# Side-chain replacements in a nanobody against a nucleotidyltransferase domain

The target was a polymerase beta nucleotidyltransferase domain-containing protein from Acidobacteriota, possibly just one domain of it.

Target sequence: MKMATGFIDKDAVLAARNLLRSMGATQVFIFGSAAKGRLRPDSDVDMAATGLPSQVYFSAVSKASDLLGRPVDLVDLDEPTPLVGYLLASGELVRVE

Starting nanobody: QVQLVESGGGVVQTGDSLMLSCTVSGHTLSIFDMGWFRQTPRKQREFVAAIAAKDDSTIYGNSVKGRFTVSRDNAKNMVYLRMNSLKPEDTAVYFCAVKPSRGVTSPPGRPNIYWGQGTQVTVSS

Backbone model:
């Protein structure tokens, strides 16, 4: 068994973006290894969103993970946390269009 | 460091009830949105239930709606999943998960979501 890196399926990412928008998200991004083409087969996909209601967050994670075929680590950009501040300032967020 | 430990799993019969608990340590529960997930060997983790820190609003997966109830006790740093009318298809490893919520300081970096180790629930026909 060998671990390899690569790019995430673009169509699957767009489907996850559309799902998140249907649940209330206004902007959807990827970052980390998925955005850099360094995604390992066992890695989580880093995503971020604005506008997503708190109560649907974990449901959104589950549904996005189903569409991507792998776990999603979703950052709520509406939270005033140091992680969010870093991501918004760093240029690491790649908008899913 | 935030740690989550699930308990209360076991082997039960179709139609039985079971209550799972999740104990949170390393931080106060009140700063977290909480979720329950479950997983079988062939599938990715399936969403079961969630409870929001802000207003205790809840949401359930379609397969468990009406049968399962999520709740929390912030004073005890515990989250619960009451499972009624259990079916063989509810057999899975159940995980609790938390993420930091609004207006709170969380550790920088990863992970954004903290996961427990899981507890096995097996429902016999």
């Amino acid at each position: 068994m060998k671990m390899a890196t690569g790019f995430i399926d673009k169509d699957a990412v767009l489907a996850a973006r559309n799902l998140l928008r249907s649940m209330g998200a206004t902007q959807v991004f990827i970052f980390g290894s998925a955005a850099k083409g360094r995604l390992r087969p066992d890695s989580d996909v880093d995503m971020a969103a604005t506008g997503l209601p708190s109560q649907v967050y974990f449901s959104a994670v589950s549904k996005a993970s189903d569409l991507l075929g792998r776990p999603v680590d979703l950052v709520d950009l509406d939270e005033p946390t140091p992680l969010v501040g870093y991501l918004l300032a760093s240029g690491e967020l790649v908008r899913v269009e | 460091q935030v740690q989550l430990v699930e308990s209360g799993g076991g082997v039960v019969q179709t139609g039985d009830s079971l209550m799972l608990s999740c104990t949170v340590s390393g931080h106060t529960l009140s700063i977290f949105d909480m979720g329950w997930f479950r997983q079988t060997p062939r599938k990715q983790r399936e969403f079961v239930a969630a409870i929001a820190a802000k207003d205790d609003s809840t949401i359930y997966g379609n397969s468990v709606k009406g049968r399962f109830t999520v709740s929390r006790d912030n004073a005890k740093n515990m989250v619960y999943l009451r499972m009624n009318s259990l079916k063989p298809e509810d057999t899975a490893v159940y995980f609790c998960a938390v993420k930091p919520s609004r207006g709170v300081t969380s550790p920088p970096g990863r992970p954004n979501i903290y996961w427990g180790q899981g507890t096995q629930v097996t429902v016999s026909s």

The site included a helical stretch of the target bearing Tyr57 and Phe58, a strand from Asp73 to Asp76, and an acidic loop holding Asp78 and Glu79. Numbering is sequential along each chain and follows no antibody scheme. All structures and outcomes here were computed, and remain plausible but untested predictions. The starting nanobody served as the first lead.

## 1. K99G

K99G, in CDR3, was computed to be unfavorable. Lys99 had rested against the target's Tyr57 and Phe58 and formed salt bridges with Asp76 and Glu79. Glycine offers neither a hydrocarbon stem for the rings nor a charge for the acids, which probably explains why the mutant could not be placed reliably.

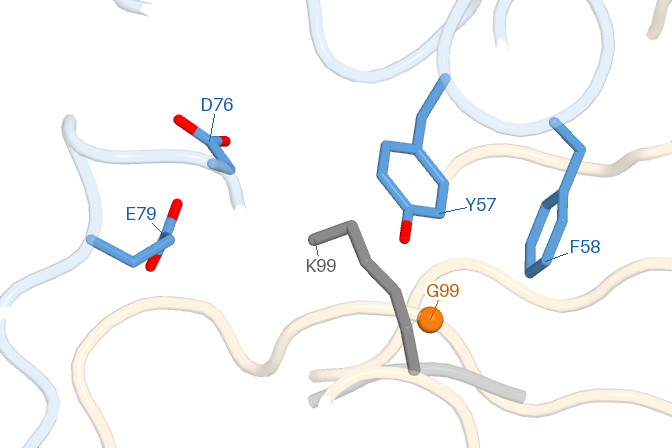
K99G near Tyr57, Phe58, Asp76 and Glu79, with the old side chain gray, the new one orange and target residues blue. Dashes in these pictures mark polar contacts in a single prediction; only those that persist from model to model count as bonds in the text.

## 2. K99S and R102Y

The CDR3 mutant carrying K99S and R102Y scored far below the current lead. Serine was too short and neutral to reproduce Lys99's interactions, and tyrosine removed another positive charge that had grazed the target's Asp76 and Glu79. The binding mode became uncertain, and either replacement could have contributed.

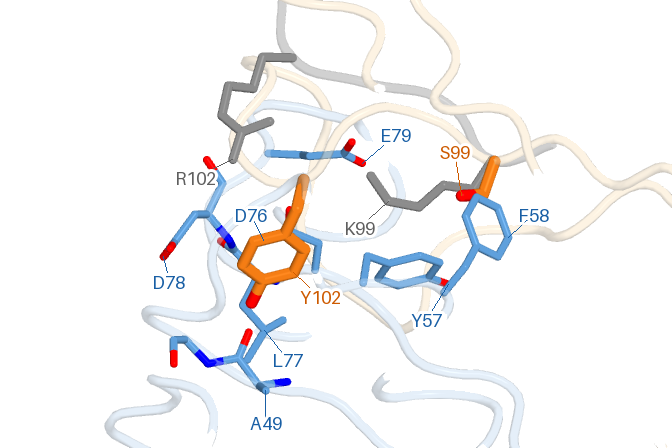
K99S and R102Y laid onto the earlier pose, near the target's Tyr57, Phe58, Asp76 and Glu79.

## 3. A97M

With A97M in CDR3, the nanobody was expected to be a weaker binder. Ala97's methyl group had touched the target's Phe58. Methionine may have crowded that ring, though the model gave no dependable arrangement to inspect.

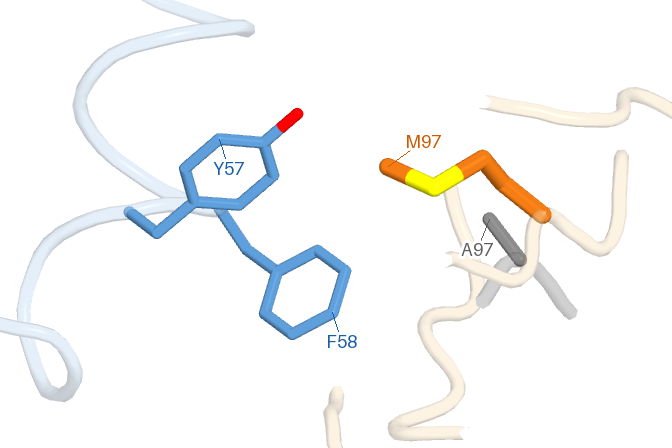
A97M beside the target's Tyr57 and Phe58.

## 4. S57L and I113E

Combining S57L in CDR2 with I113E in CDR3 was computed to be unfavorable. The binder's Ser57 had only brushed the target's Gln55, whereas Ile113 lay against Tyr57 and Val61. A carboxylate would suit that hydrophobic patch poorly, but the mutant's placement was doubtful and the replacements were not tested separately.

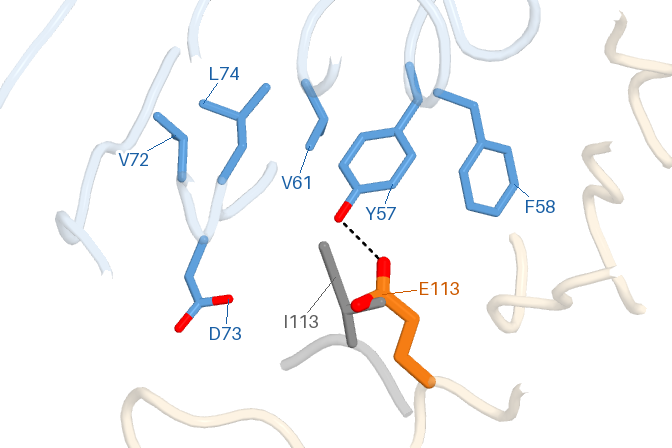
I113E near the target's Tyr57, Phe58 and Val61.

## 5. T28S and P100L

T28S in CDR1, together with P100L in CDR3, scored above the current lead. Position 28 made no lasting target contact either way. Pro100 had skimmed the target's Glu79, while leucine reached Leu83, a hydrophobic pairing that plausibly helped. Elsewhere, the binder's Ala52 met Gln55, and framework Gln44 moved its hydrogen bond from the target's Gly69 backbone to that of Ser65. Both replacements were carried forward.

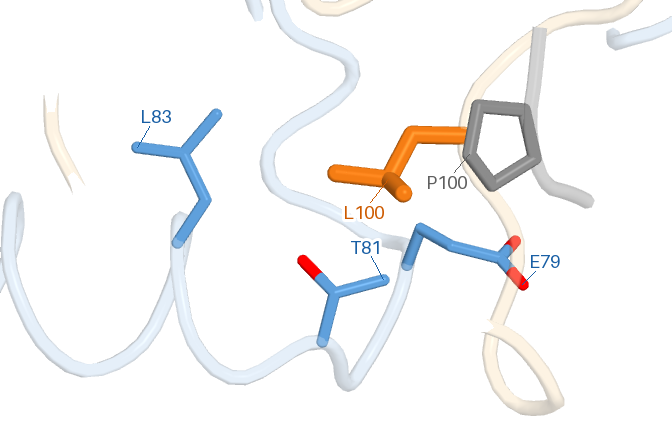
P100L with the target's Glu79, Thr81 and Leu83.

## 6. K54S

The CDR2 replacement K54S was expected to give a much weaker binder. Lys54 had no persistent partner on the target, yet the serine mutant lacked a credible docking position. The contacts did not explain this result.

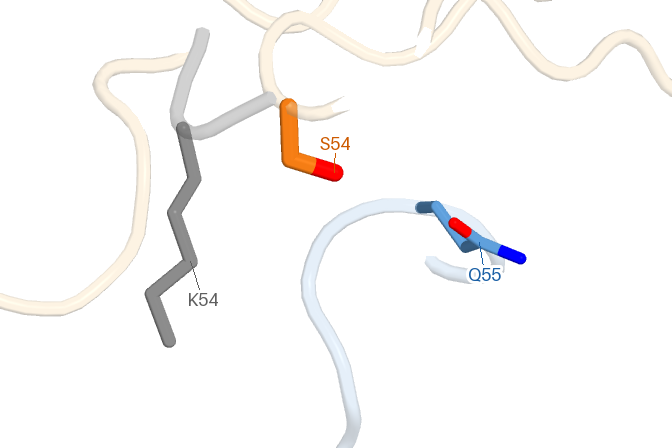
K54S near the target's Gln55.

## 7. D33K and P108Q

D33K in CDR1 with P108Q in CDR3 was computed to be strongly unfavorable. Asp33 had sat at the edge of the target's Ser54 and Phe58, and Pro108 against Tyr86. Lysine added length and reversed a charge, while glutamine gave up a rigid, nonpolar ring. Either might account for the unresolved binding mode.

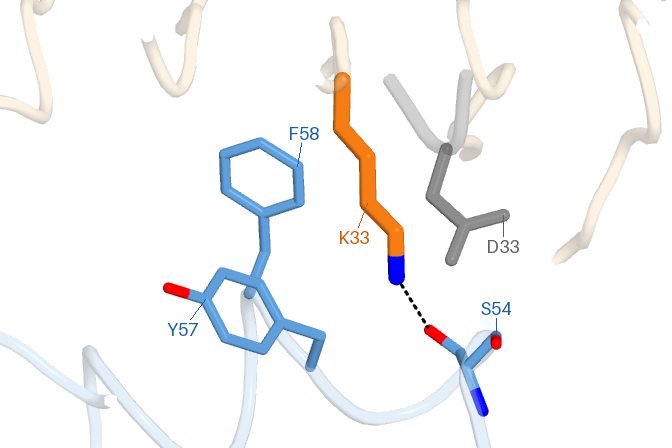
D33K beside the target's Ser54, Tyr57 and Phe58.

## 8. D56G

The D56G mutant, altered in CDR2, scored below the current lead. Neither residue held a contact with the target, so the interface offered no explanation. Glycine may have loosened the loop.

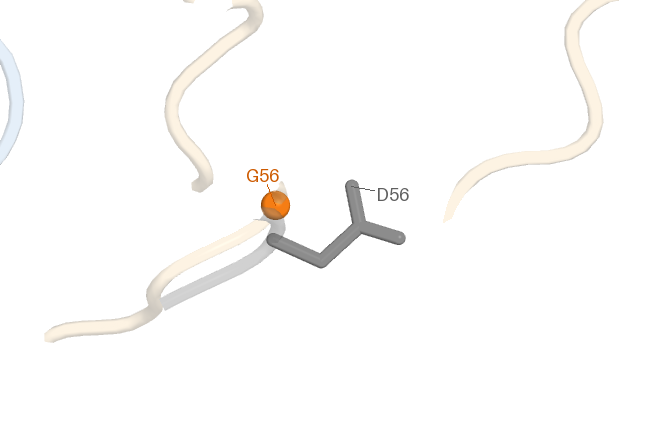
D56G, with no target residue close enough to be drawn.

## 9. A52L and V104S

With A52L in CDR2 and V104S in CDR3, the nanobody was expected to be a much stronger binder. Ala52 had touched the target's Gln55; leucine covered Ser54 as well, presumably fitting the helix more closely. Position 104 merely grazed the target's Pro82 before and after. The binder's Asp33 also settled against Phe58 as Ala97 and Ile113 drew away, and Gln44 regained its bond to the Gly69 backbone. This mutant became the current lead.

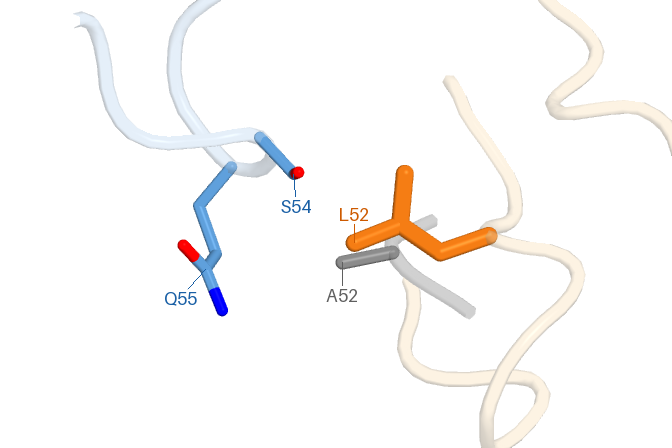
A52L against the target's Ser54 and Gln55.

## 10. D33S and K99W

Pairing D33S in CDR1 with K99W in CDR3 scored far below the current lead, and no trustworthy complex emerged. Serine shortened a side chain that had touched the target's Phe58. Tryptophan, though aromatic like Tyr57 and Phe58, could not replace Lys99's salt bridges to Asp76 and Glu79. That loss was a likely cause, consistent with the earlier replacements at position 99.

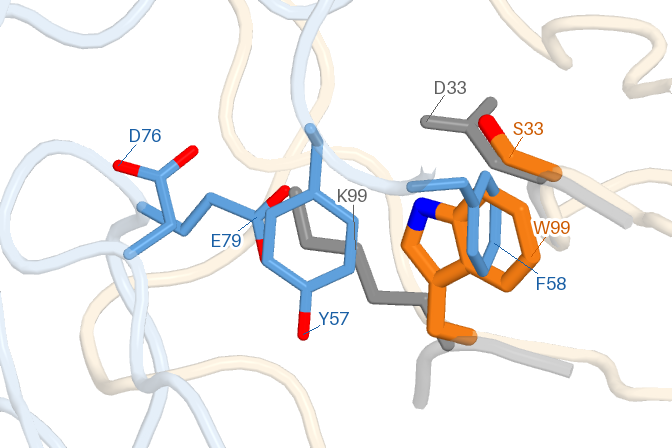
D33S and K99W laid onto the earlier pose, near the target's Tyr57, Phe58, Asp76 and Glu79.

## 11. L52E

L52E, in CDR2, was computed to be unfavorable. Glutamate still touched the target's Gln55, but exchanged leucine's close contact with Ser54 for a hydrogen bond, and the binder's Ala50 lost contact with Phe58. The new bond apparently did not repay the cost of putting a charge where a nonpolar group had fitted.

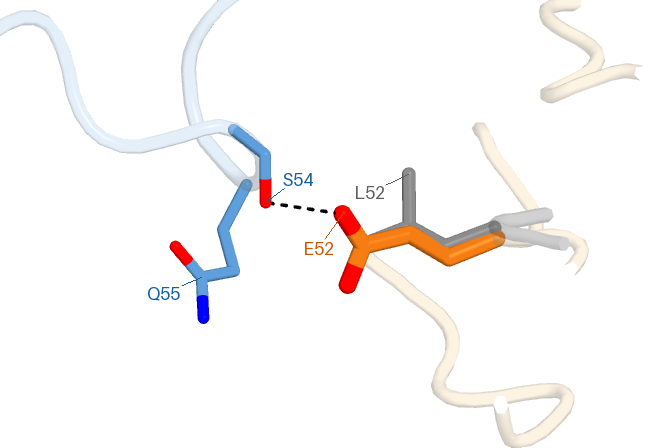
L52E beside the target's Ser54 and Gln55.

## 12. P108D and N112S

The CDR3 replacements P108D and N112S were expected to yield a weaker binder. Aspartate lost proline's contact with the target's Tyr86. Asn112 had hydrogen-bonded to Tyr57 and the Leu74 backbone, and through its own backbone to Asp73. The shorter serine bonded only to Asp73, while still touching Val75. Losses at both positions may have mattered.

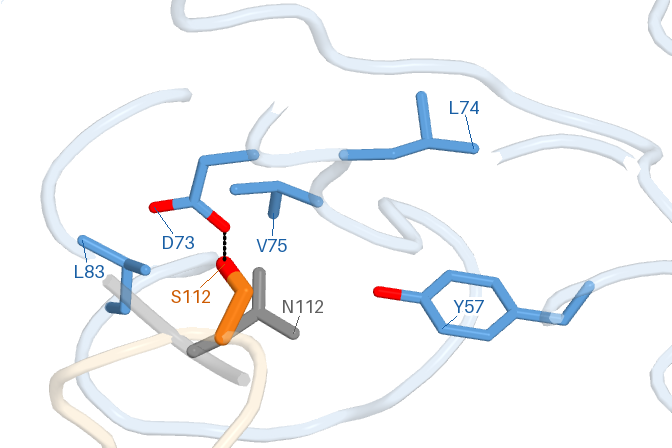
N112S among the target's Tyr57, Asp73, Leu74 and Val75.

## 13. S106G

S106G, in CDR3, scored above the current lead and was kept. Neither serine nor glycine engaged the target steadily. However, nearby Arg102 gained a salt bridge to Asp76, contact with Asp78 and a hydrogen bond to the backbone of the target's Leu52, although the binder's Ala50 left Phe58. Glycine's flexibility may have let the loop bring arginine to this acidic surface.

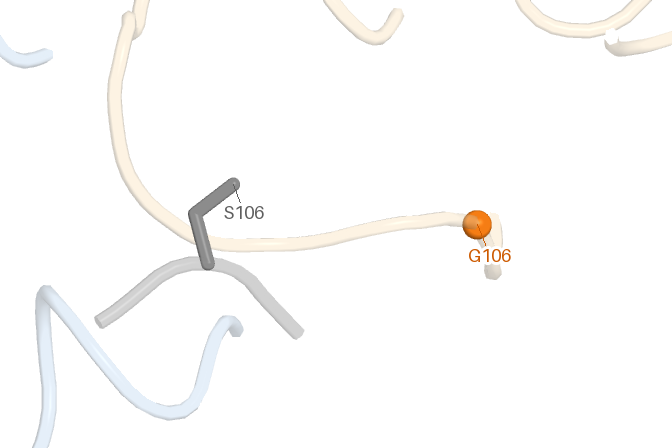
S106G with the old binder laid onto the new pose, and no target residue near enough to be drawn.

## 14. G35N and L100P

G35N in CDR1 plus L100P in CDR3 was computed to be highly unfavorable. Asparagine added bulk where Gly35 had just reached the target's Phe58, and proline removed a leucine that by then leaned on Glu79. Crowding or a stiffer loop could have been responsible, but the complex was too uncertain to tell.

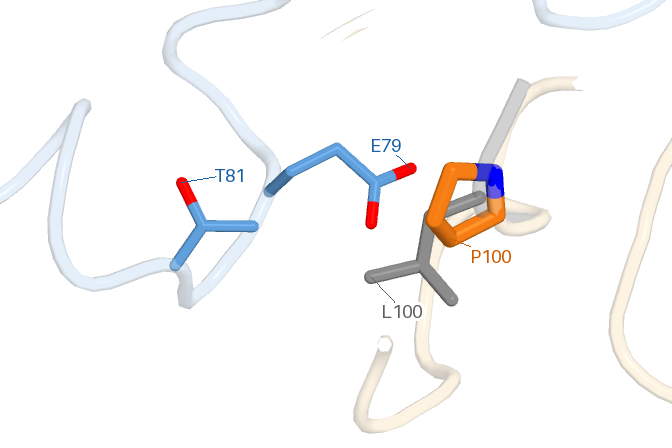
L100P near the target's Glu79 and Thr81.

## 15. D33I and A97F

The mutant with D33I in CDR1 and A97F in CDR3 scored well below the current lead, without a convincing orientation on the target. Asp33 had pressed against the target's Phe58, and Ala97 lay at its fringe. Hydrophobic groups might seem suited to that ring, but as with methionine at position 97, there was probably too little room.

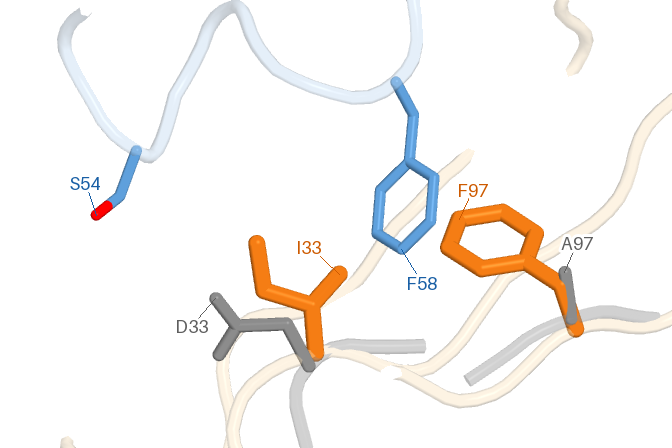
D33I and A97F laid onto the earlier pose, near the target's Ser54 and Phe58.

## 16. L52S and N112M

L52S in CDR2 with N112M in CDR3 was expected to make a far weaker binder. Serine left the target's Ser54 and scarcely reached Gln55. Methionine still touched Val75 but, lacking an amide, lost the hydrogen bonds to Tyr57, Asp73 and the Leu74 backbone. New bonds from the binder's Asp33 and Gln44 evidently did not compensate.

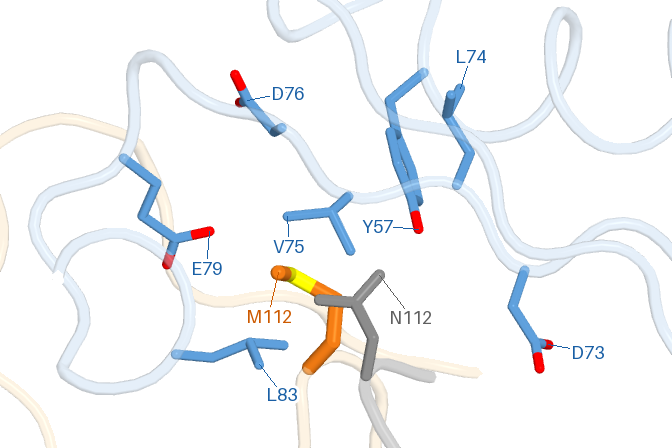
N112M among the target's Tyr57, Asp73, Leu74 and Val75.

## 17. D33W and R102H

Together, D33W in CDR1 and R102H in CDR3 were computed to be very unfavorable. Tryptophan put a large ring where Asp33 had met the target's Phe58. Histidine, shorter and mostly neutral, was unlikely to sustain Arg102's salt bridges to Asp76 and Asp78. The model could not position this mutant securely, and the two effects remained inseparable.

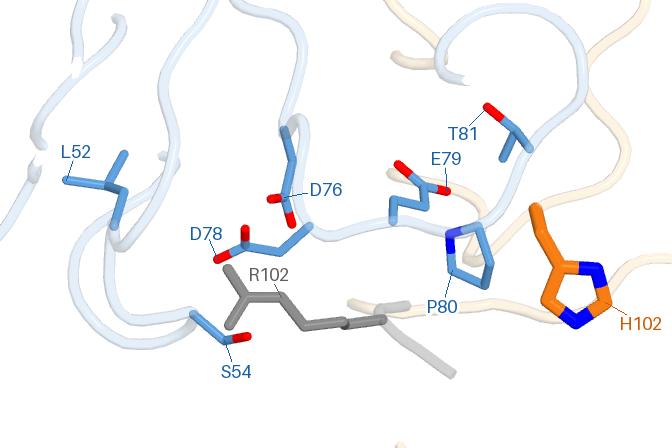
D33W's partner replacement R102H, laid onto the earlier pose near the target's Leu52, Asp76 and Asp78.

## 18. L52A

Restoring alanine in CDR2 with L52A scored far below the current lead. A methyl group could not span the target's Ser54 and Gln55 as leucine had, and the predicted docking became unreliable. This single replacement suggested that leucine had supplied much of the gain in mutant 9.

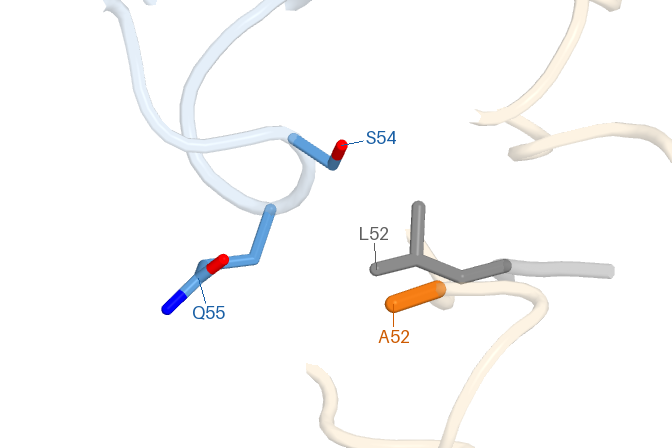
L52A beside the target's Ser54 and Gln55.

## 19. L52F and G103D

With L52F in CDR2 and G103D in CDR3, the nanobody was expected to be a weaker binder. Phenylalanine preserved contact with the target's Ser54 and Gln55, and the binder's Ala50 returned to Phe58. Aspartate lost glycine's light touch on Pro80 and added negative charge near an acidic loop. The contacts did not settle which replacement was responsible.

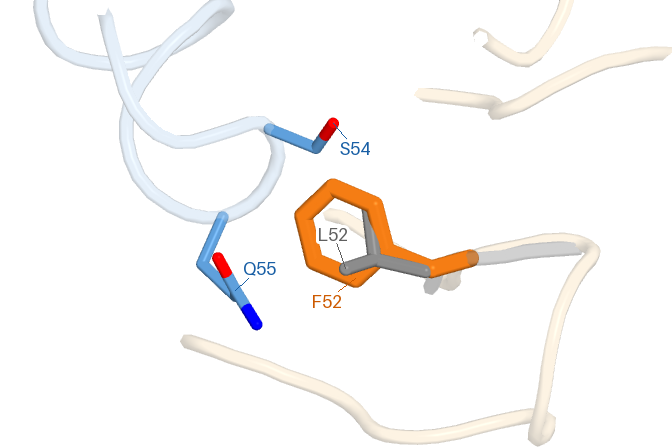
L52F against the target's Ser54 and Gln55.

## What the predictions favored

Mutant 13 was the best overall, carrying T28S, A52L, P100L, V104S and S106G. It scored far above the starting nanobody, with a confidently modelled interface.

Final sequence: QVQLVESGGGVVQTGDSLMLSCTVSGHSLSIFDMGWFRQTPRKQREFVAAILAKDDSTIYGNSVKGRFTVSRDNAKNMVYLRMNSLKPEDTAVYFCAVKLSRGSTGPPGRPNIYWGQGTQVTVSS

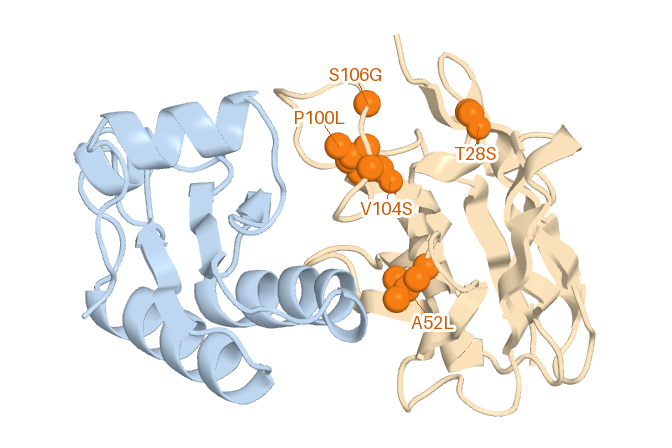
The final complex, with the target pale blue, the binder pale orange and side chains that differ from the start as orange spheres.

The predictions favored long, positive side chains facing the target's acids: Lys99 for Asp76 and Glu79, and Arg102 for Asp76 and Asp78, apparently helped by a flexible Gly106. They also favored leucine at binder position 52 against Ser54 and Gln55 and, less certainly, leucine at 100 and an asparagine at 112 that could hydrogen-bond to Tyr57 and the strand.

The target's Phe58 was surrounded by the binder's Asp33, Phe37, Phe47 and Lys99, while Ile113 lay against Tyr57. Framework residues Gln44, Arg45 and Phe47 added hydrogen bonds, though none was varied.

The predictions argued against removing the positive charges, shrinking or charging position 52, and adding bulk near Phe58 at positions 33, 35 or 97, although much of that evidence came from paired replacements. They also favored leaving the binder's Lys54 and Asp56 alone, even though neither held a steady contact with the target.